Side-chain replacements in a minibinder against a surface-adhesin protein E-like domain

The binder covers a surface made of strand edges, neighbouring loops and short stretches of helix on its target, a surface-adhesin protein E-like domain-containing protein from Cyanophyceae. All structures and binding effects described here come from computation, and none from measurement.

Target sequence: MKKFLQLLTISCLLSVAPAARAVEWVQVVVNQVGDKFFVDRDTLDPKGNGDIVWFWEHREFLQPNNAFLEEDIGQPLYAVTVYRSVDCTNYSERQRQIIAYDREKRVIRRFNYGDTGRLYRPMNGSSSAQVLEYVCKQVSQ

Starting binder, 67 residues: MARKIKMTKKQIDEALGPPAGAPKPNPKNPPLSDNEPLFLDLDDATPENVEKIKAFAKKHGLKIEEA

The two are predicted to dock like this:
């Protein structure tokens, strides 16, 4: 009877959601002031034959680093999660979203810049350059 | 404390040289123009590169942003 098939469909929608996975942060580097840099390797999003990669970066600051943000958030900034795109042909990267965290890892604020985000070029030997090199190598063939 | 500076691609290449180990150019992704404004994060730089950027900024009248 087709009513049982409809019931099974509803149950599948309610009970067979894809398993949520914790973000698998890969620590790429620690900078000279002790900040840790992580990449979400499992969700790297290559475009343009891998020349442009969209990815999530997480930074944990050893000391508060409010200078990371242009905006005043009214409290110390202890960590960020940043959505970036990197162009692996010229080593430029754009900050597209920033999630700001307090000491207890609670979200303070979310900033969504999209295509108007700042464009950066990591300097040779910097921790940002090491993150970029890691990301670009993960998707290269 | 000074943390960021905005420079054109041409200025960055003059101050620091081009990036080492860049992949081959792809014609589907045109290169950045020499006048493309880019940000450099000084917190993340080696001390040598910080000094090069500060010297270049002083010579050319560039303002280093403090957040």
């Amino acid at each position: 009877m087709k009513k049982f098939l409809q019931l099974l469909t509803i149950s599948c929608l309610l009970s067979v959601a894809p398993a949520a996975r914790a973000v698998e942060w890969v620590q790429v580097v620690v900078n000279q002031v002790g900040d840790k840099f992580f990449v979400d390797r499992d969700t790297l999003d290559p475009k343009g034959n891998g020349d442009i990669v969209w990815f999530w970066e997480h930074r944990e600051f050893l000391q508060p680093n409010n200078a990371f943000l242009e905006e005043d958030i009214g409290q110390p900034l202890y960590a960020v999660t940043v959505y970036r795109s990197v162009d692996c042909t010229n080593y430029s990267e754009r900050q597209r979203q920033i999630i700001a965290y307090d000491r207890e890892k609670r979200v303070i604020r979310r900033f969504n810049y999209g295509d108007t985000g700042r464009l950066y070029r990591p300097m040779n030997g910097s921790s940002s350059a090491q993150v970029l090199e890691y990301v670009c190598k993960q998707v290269s063939q | 404390m000074a943390r960021k500076i905005k420079m054109t691609k041409k200025q960055i290449d003059e101050a620091l040289g081009p990036p080492a180990g860049a992949p081959k150019p792809n014609p589907k992704n045109p290169p950045l123009s020499d006048n493309e404004p880019l940000f450099l994060d000084l917190d993340d730089a080696t001390p040598e590169n910080v000094e090069k950027i500060k010297a270049f900024a002083k010579k050319h009248g560039l303002k280093i942003e403090e957040a």

In the starting model, the binder's second strand pairs with target residues L119 to R121. One binder loop runs past target D51, N90 and Y91, while another meets target M123 to S128. Each step makes one or more replacements in the running best, which is initially the starting binder.

Step 1. Adding F39V to the binder is predicted to make binding much weaker. Binder F39 sits in the second strand, where its ring rests against target R118 and Y120 and its backbone forms hydrogen bonds with target L119 and R121. With valine, the complex has no reliable modelled arrangement. Valine generally suits strands, so the likelier problem is that it is too short to cover the surface the ring occupies. F39 stays.

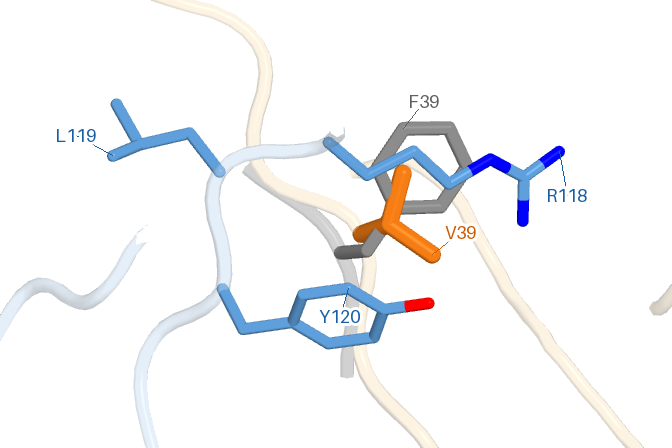
F39V, laid onto the earlier design's pose, near target R118, L119 and Y120, with the old side chain in gray, the new one in orange and target residues in blue. These views use one predicted model apiece and draw its polar contacts as dashes; the text counts only contacts that most of the models share.

Step 2. Predicted binding by the variant with F39T and L42V falls far short of that of the running best. Threonine, about the size of valine but more polar, again removes the ring from target R118 and Y120. Binder L42, in the loop after the strand, only grazes target M123. The variant cannot be placed with confidence and is dropped. Loss of the ring could be enough to explain this, although the effect of L42V is not separated.

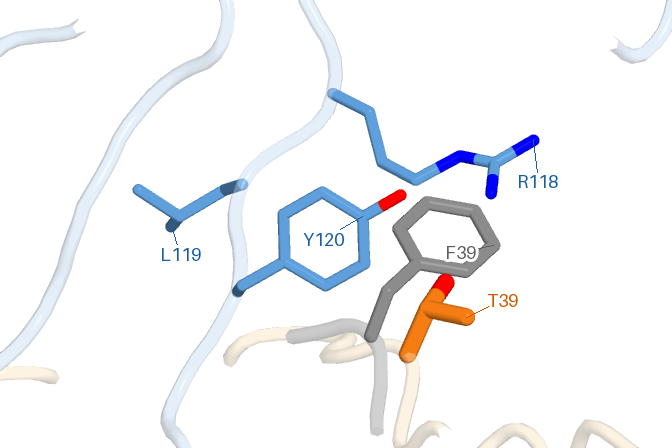
F39T beside target R118, L119 and Y120.

Step 3. E36M leaves predicted binding to the target about unchanged. Binder E36 lies in the loop before the second strand and leans on target L119, as does the methionine. Elsewhere, binder K4 gains contact with target Y120, while binder P19 loses target Y91 and binder N29 loses target I52. The contact with L119 probably needs only the nonpolar stem that both side chains offer. The running best keeps E36.

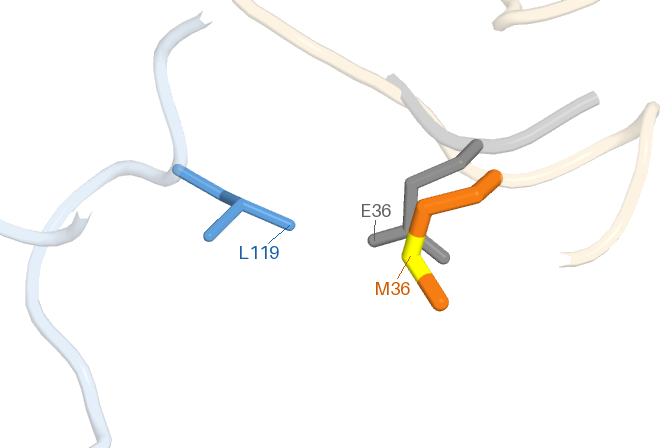
E36M beside target L119.

Step 4. With F39V and D41F, the modelled complex seems far more loosely bound. Binder D41, in the second strand, has only marginal contact with target M123, and the variant yields no dependable pose. A new ring at position 41 thus does not make up for the one removed from target R118 and Y120. Since F39V does badly alone, little can be concluded about D41F itself. Neither is kept.

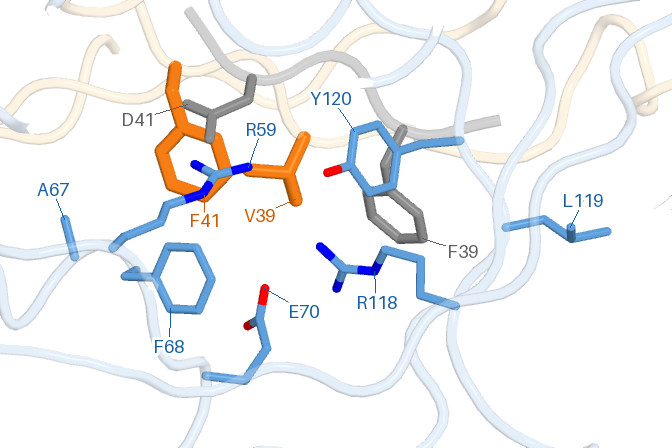
F39V and D41F with target R59, A67, F68, E70, R118, L119 and Y120.

Step 5. Adding R3Y and A45N to the binder is expected to make binding weaker. Both are loop positions: binder R3 has no lasting contact with the target, and binder A45 sits against target M123. The variant's position on the target is uncertain. A polar amide may suit the methionine less well than a methyl group does, but R3Y could also contribute. The running best stands.

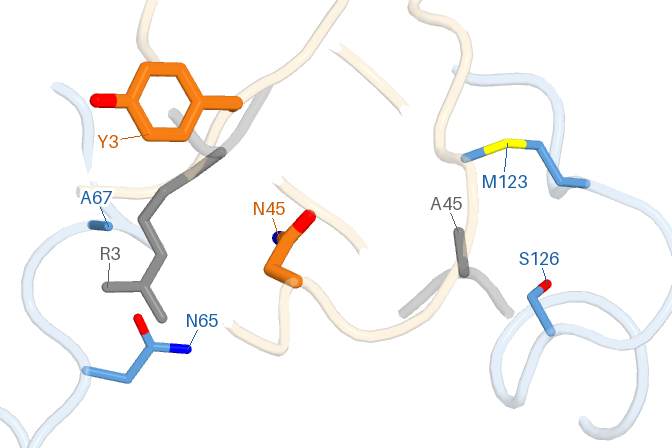
A45N and R3Y, laid onto the earlier design's pose, with target N65, A67, M123 and S126.

Step 6. Predicted binding by the A22Y variant surpasses that of the running best. Binder A22, in the long loop after the first helix, brushes target Y91, and the tyrosine touches it just as lightly. Elsewhere, binder K4 gains contact with target Y120 and binder N29 with target D51, while the backbone of binder G17 loses its hydrogen bond to target R121. The contacts at position 22 do not explain the gain, though the larger residue may shift how the loop settles. A22Y is carried forward.

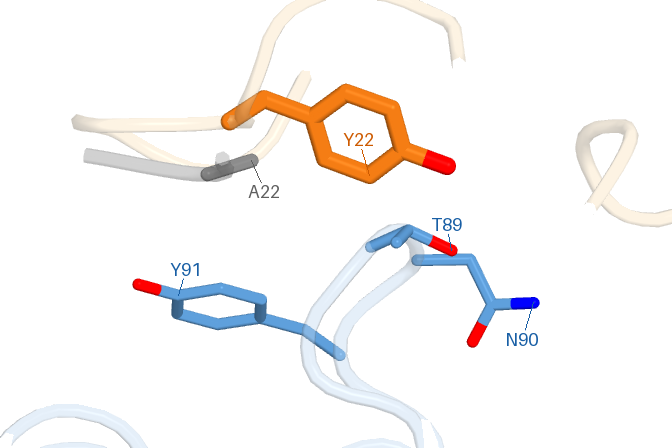
A22Y beside target T89, N90 and Y91.

Step 7. Y22E together with E65K greatly weakens predicted binding to the target. The first replacement puts a negative charge in place of the new ring near target Y91. The second, near the binder's C-terminus, removes a salt bridge with target R118 and presents that arginine with a like charge. No trustworthy pose emerges. Either change could be responsible, and both are discarded.

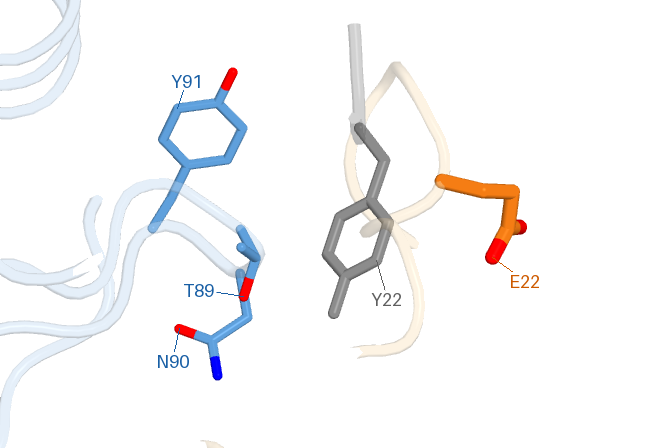
Y22E beside target T89, N90 and Y91.

Step 8. With A2L and P18K, the complex is predicted to be much more loosely bound. Binder A2, at the N-terminus, lies against target A67, while binder P18, in the long loop, makes no consistent target contact. The variant has no well-defined placement. Leucine may crowd a spot that fits alanine, or losing proline may make the loop too flexible, but the pair cannot distinguish these possibilities. Neither is carried forward.

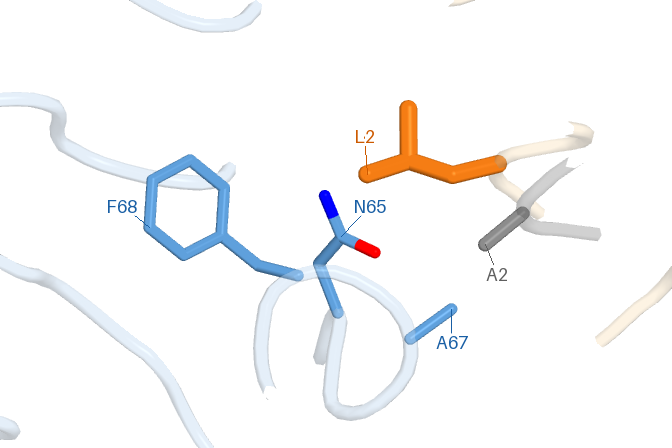
A2L near target N65, A67 and F68.

Step 9. Adding F39L and A45G to the binder is predicted to weaken binding sharply. Leucine retains the contacts with target R118 and Y120 and the backbone pairing with target L119 and R121. Glycine, in contrast, only skims target M123 and S126, whereas alanine sits firmly against M123. Binder L40 also loses contact with target R121, binder D44 loses its hydrogen bond to the backbone of target S127, and binder K4 moves away from the like charge of target R118. A looser loop around position 45 and the absence of a flat ring at 39 are both plausible causes. The variant is set aside.

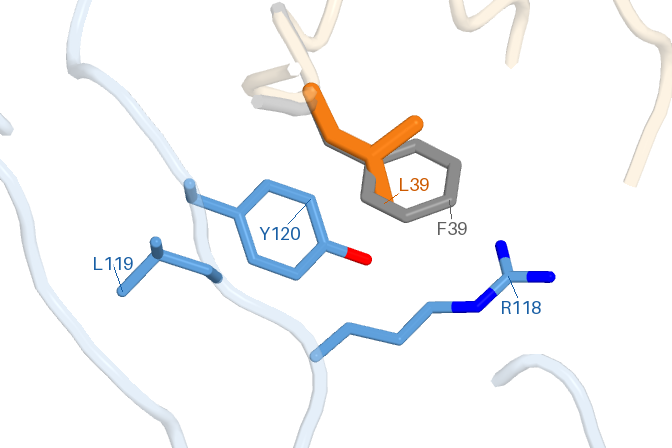
F39L beside target R118, L119 and Y120.

Step 10. The variant with A20I and E65M trails the running best by a wide margin in predicted binding. Binder A20, in the long loop, lightly touches target Y91 and N124, and a branched side chain may fit poorly there. Methionine at 65 cannot form the salt bridge with target R118. The modelled pose is unreliable, so neither explanation can be checked, and the running best is unchanged.

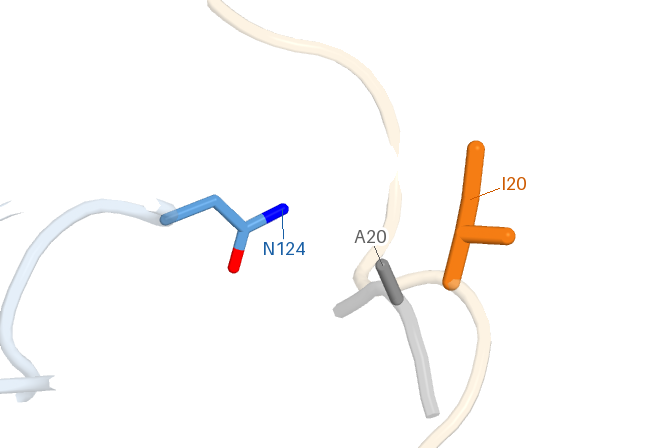
A20I near target N124.

Step 11. P37I combined with F39Y strengthens predicted binding to the target. Position 37, in the binder's second strand, has only slight contact with target L119 before and after. Y39 keeps the contacts with target R118 and Y120 and the backbone pairing with target L119 and R121. Binder L38 gains contact with target Y120, while binder E65 loses its salt bridge with target R118, which suggests that this bridge is not essential. Isoleucine may make a more regular strand than proline while tyrosine preserves the ring, but neither can be credited alone. Both are carried forward.

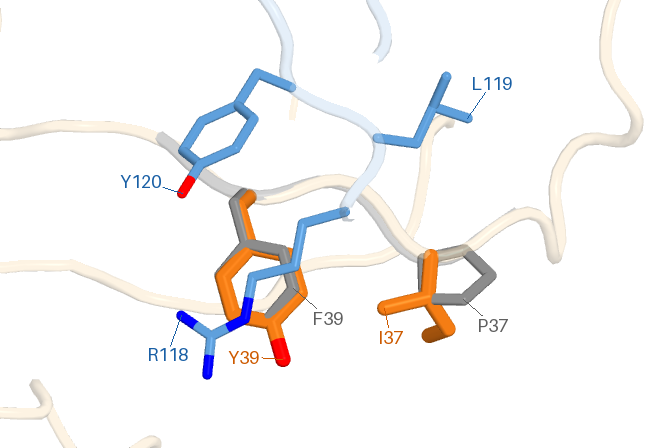
F39Y and P37I with target R118, L119 and Y120.

Step 12. With P19L and D44R, the modelled complex seems far less tightly bound. Binder P19, in the long loop, rests against target Y91. Binder D44, in the loop after the second strand, forms hydrogen bonds with the backbone of target S127 and S128 and with the S128 side chain. The variant cannot be positioned reliably. A short carboxylate is well suited to accepting hydrogen bonds at the start of a helix, a role arginine is unlikely to fill, although losing the proline may also matter. Both original residues stay.

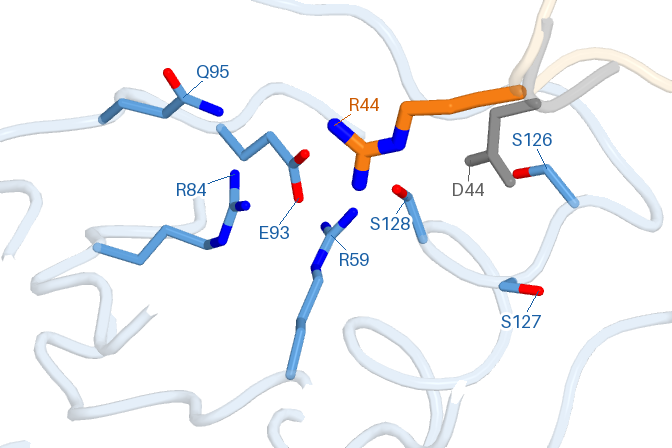
D44R, laid onto the earlier design's pose, with target R59, R84, E93, Q95, S126, S127 and S128.

Step 13. Adding L32Y to the binder is expected to make binding much weaker. Binder L32 lies in the long loop against target N90, and with tyrosine no convincing pose is found. This single replacement suggests that the site suits a compact aliphatic side chain better than a long, rigid ring with a polar tip. L32 is retained.

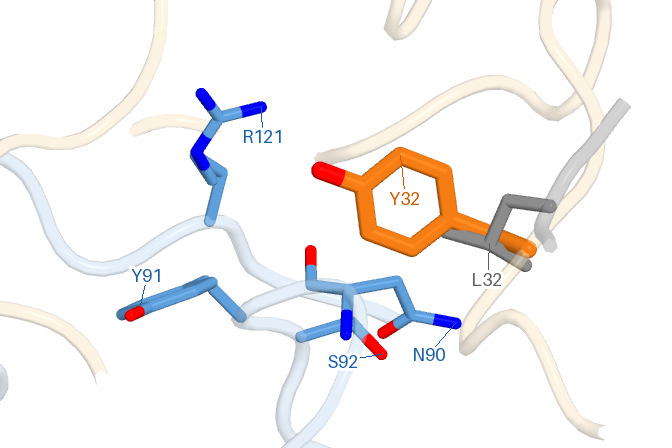
L32Y, laid onto the earlier design's pose, with target N90, Y91, S92 and R121.

Step 14. Predicted binding by the variant with G21N and N29H exceeds that of the running best. Both lie in the long loop, where position 21 only grazes target Y91 before and after. Histidine at 29 keeps the asparagine's hydrogen bonds to target D87 and T89 but rests against T89 instead of target D51. Binder Y22 now lies against target T89 and N90, and binder K24 gains a hydrogen bond to the backbone of target N49. The loop appears to seat more closely, an effect that belongs to the pair. Both are carried forward.

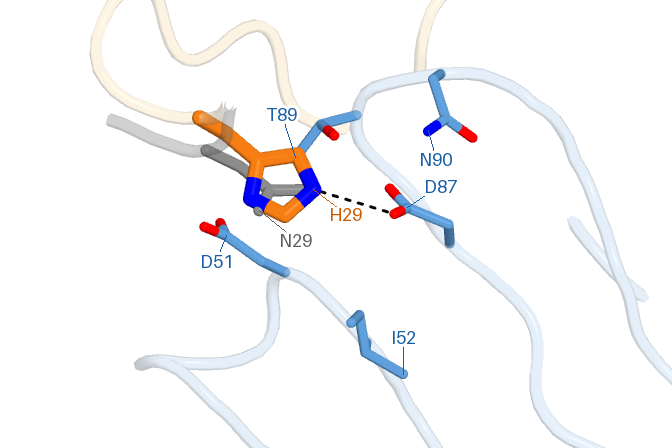
N29H with target D51, I52, D87, T89 and N90.

Step 15. K24M together with N49Y strongly weakens predicted binding to the target. Binder K24, in the long loop, forms a salt bridge with target D51, a hydrogen bond to the backbone of target N49 and a backbone pairing with target C88. Methionine touches target D51, C88 and S140 but makes none of those bonds. In the binder's second helix, tyrosine at 49 exchanges a hydrogen bond to the backbone of target N124 for contact with target M123 and N124. Binder P23 also loses target C88 and L132, and binder N26 loses its hydrogen bond to target D51. New contacts from binder G17, P27 and K28 apparently do not offset the lost polar bonds, and the pair is dropped.

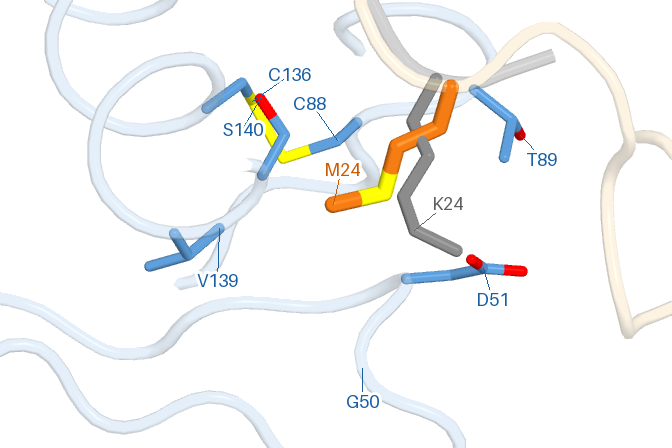
K24M with target G50, D51, C88, T89, C136, V139 and S140.

Step 16. With L38I, the complex is predicted to be far more loosely bound. Binder L38, in the second strand, lies against target L119, Y120 and R121, and the isoleucine variant has no secure placement. The two residues have the same size and similar hydrophobicity, so shape is the probable cause: isoleucine branches closer to the backbone and may not fit where leucine does. L38 stays.

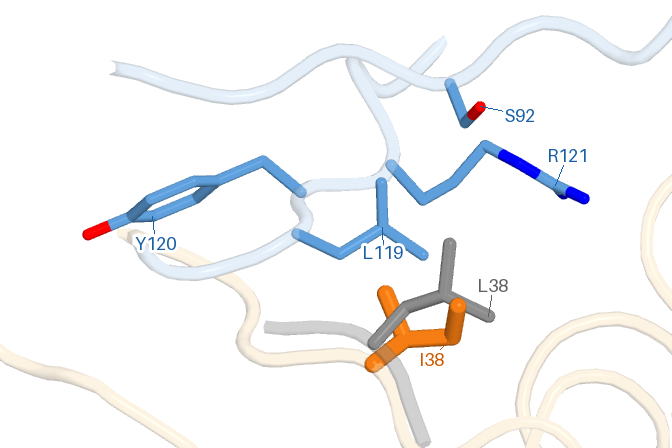
L38I, laid onto the earlier design's pose, with target S92, L119, Y120 and R121.

The overall best design is the one from step 14, carrying G21N, A22Y, N29H, P37I and F39Y. Its predicted binding is far stronger than that of the starting binder, and its interface is modelled with confidence.

Final binder: MARKIKMTKKQIDEALGPPANYPKPNPKHPPLSDNEILYLDLDDATPENVEKIKAFAKKHGLKIEEA

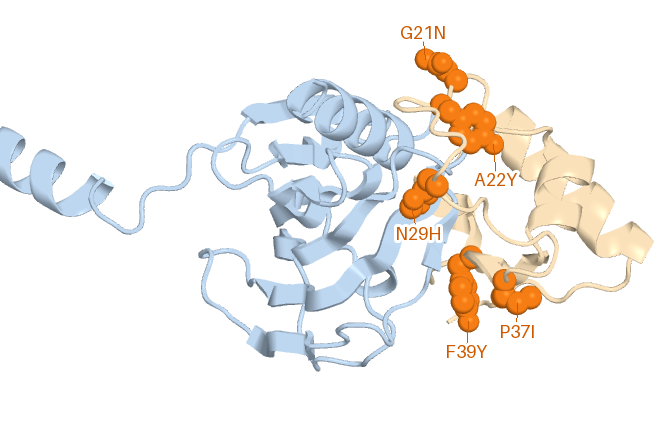
The whole final complex, with the target in pale blue, the binder in pale orange and the side chains that differ from the start as orange spheres.

Against this target, the predictions favor a binder strand paired with target L119 and R121, with leucine at binder position 38 and an aromatic ring at 39 covering target R118 and Y120. In the long loop they favor Y22 near target T89 to Y91, leucine at 32 against target N90, and the pair N21 and H29, with the histidine bonding to target D87 and T89. The best model also keeps binder K24 paired with target D51, binder D44 bonded to target S127 and S128, and binder A45 against target M123, though these were changed only alongside other positions. Binder position 36 accepts either glutamate or methionine. The predictions disfavor small branched residues at 39, isoleucine at 38 and tyrosine at 32, and, less certainly, replacements that give up the charged and hydrogen-bonding groups at 24 and 44.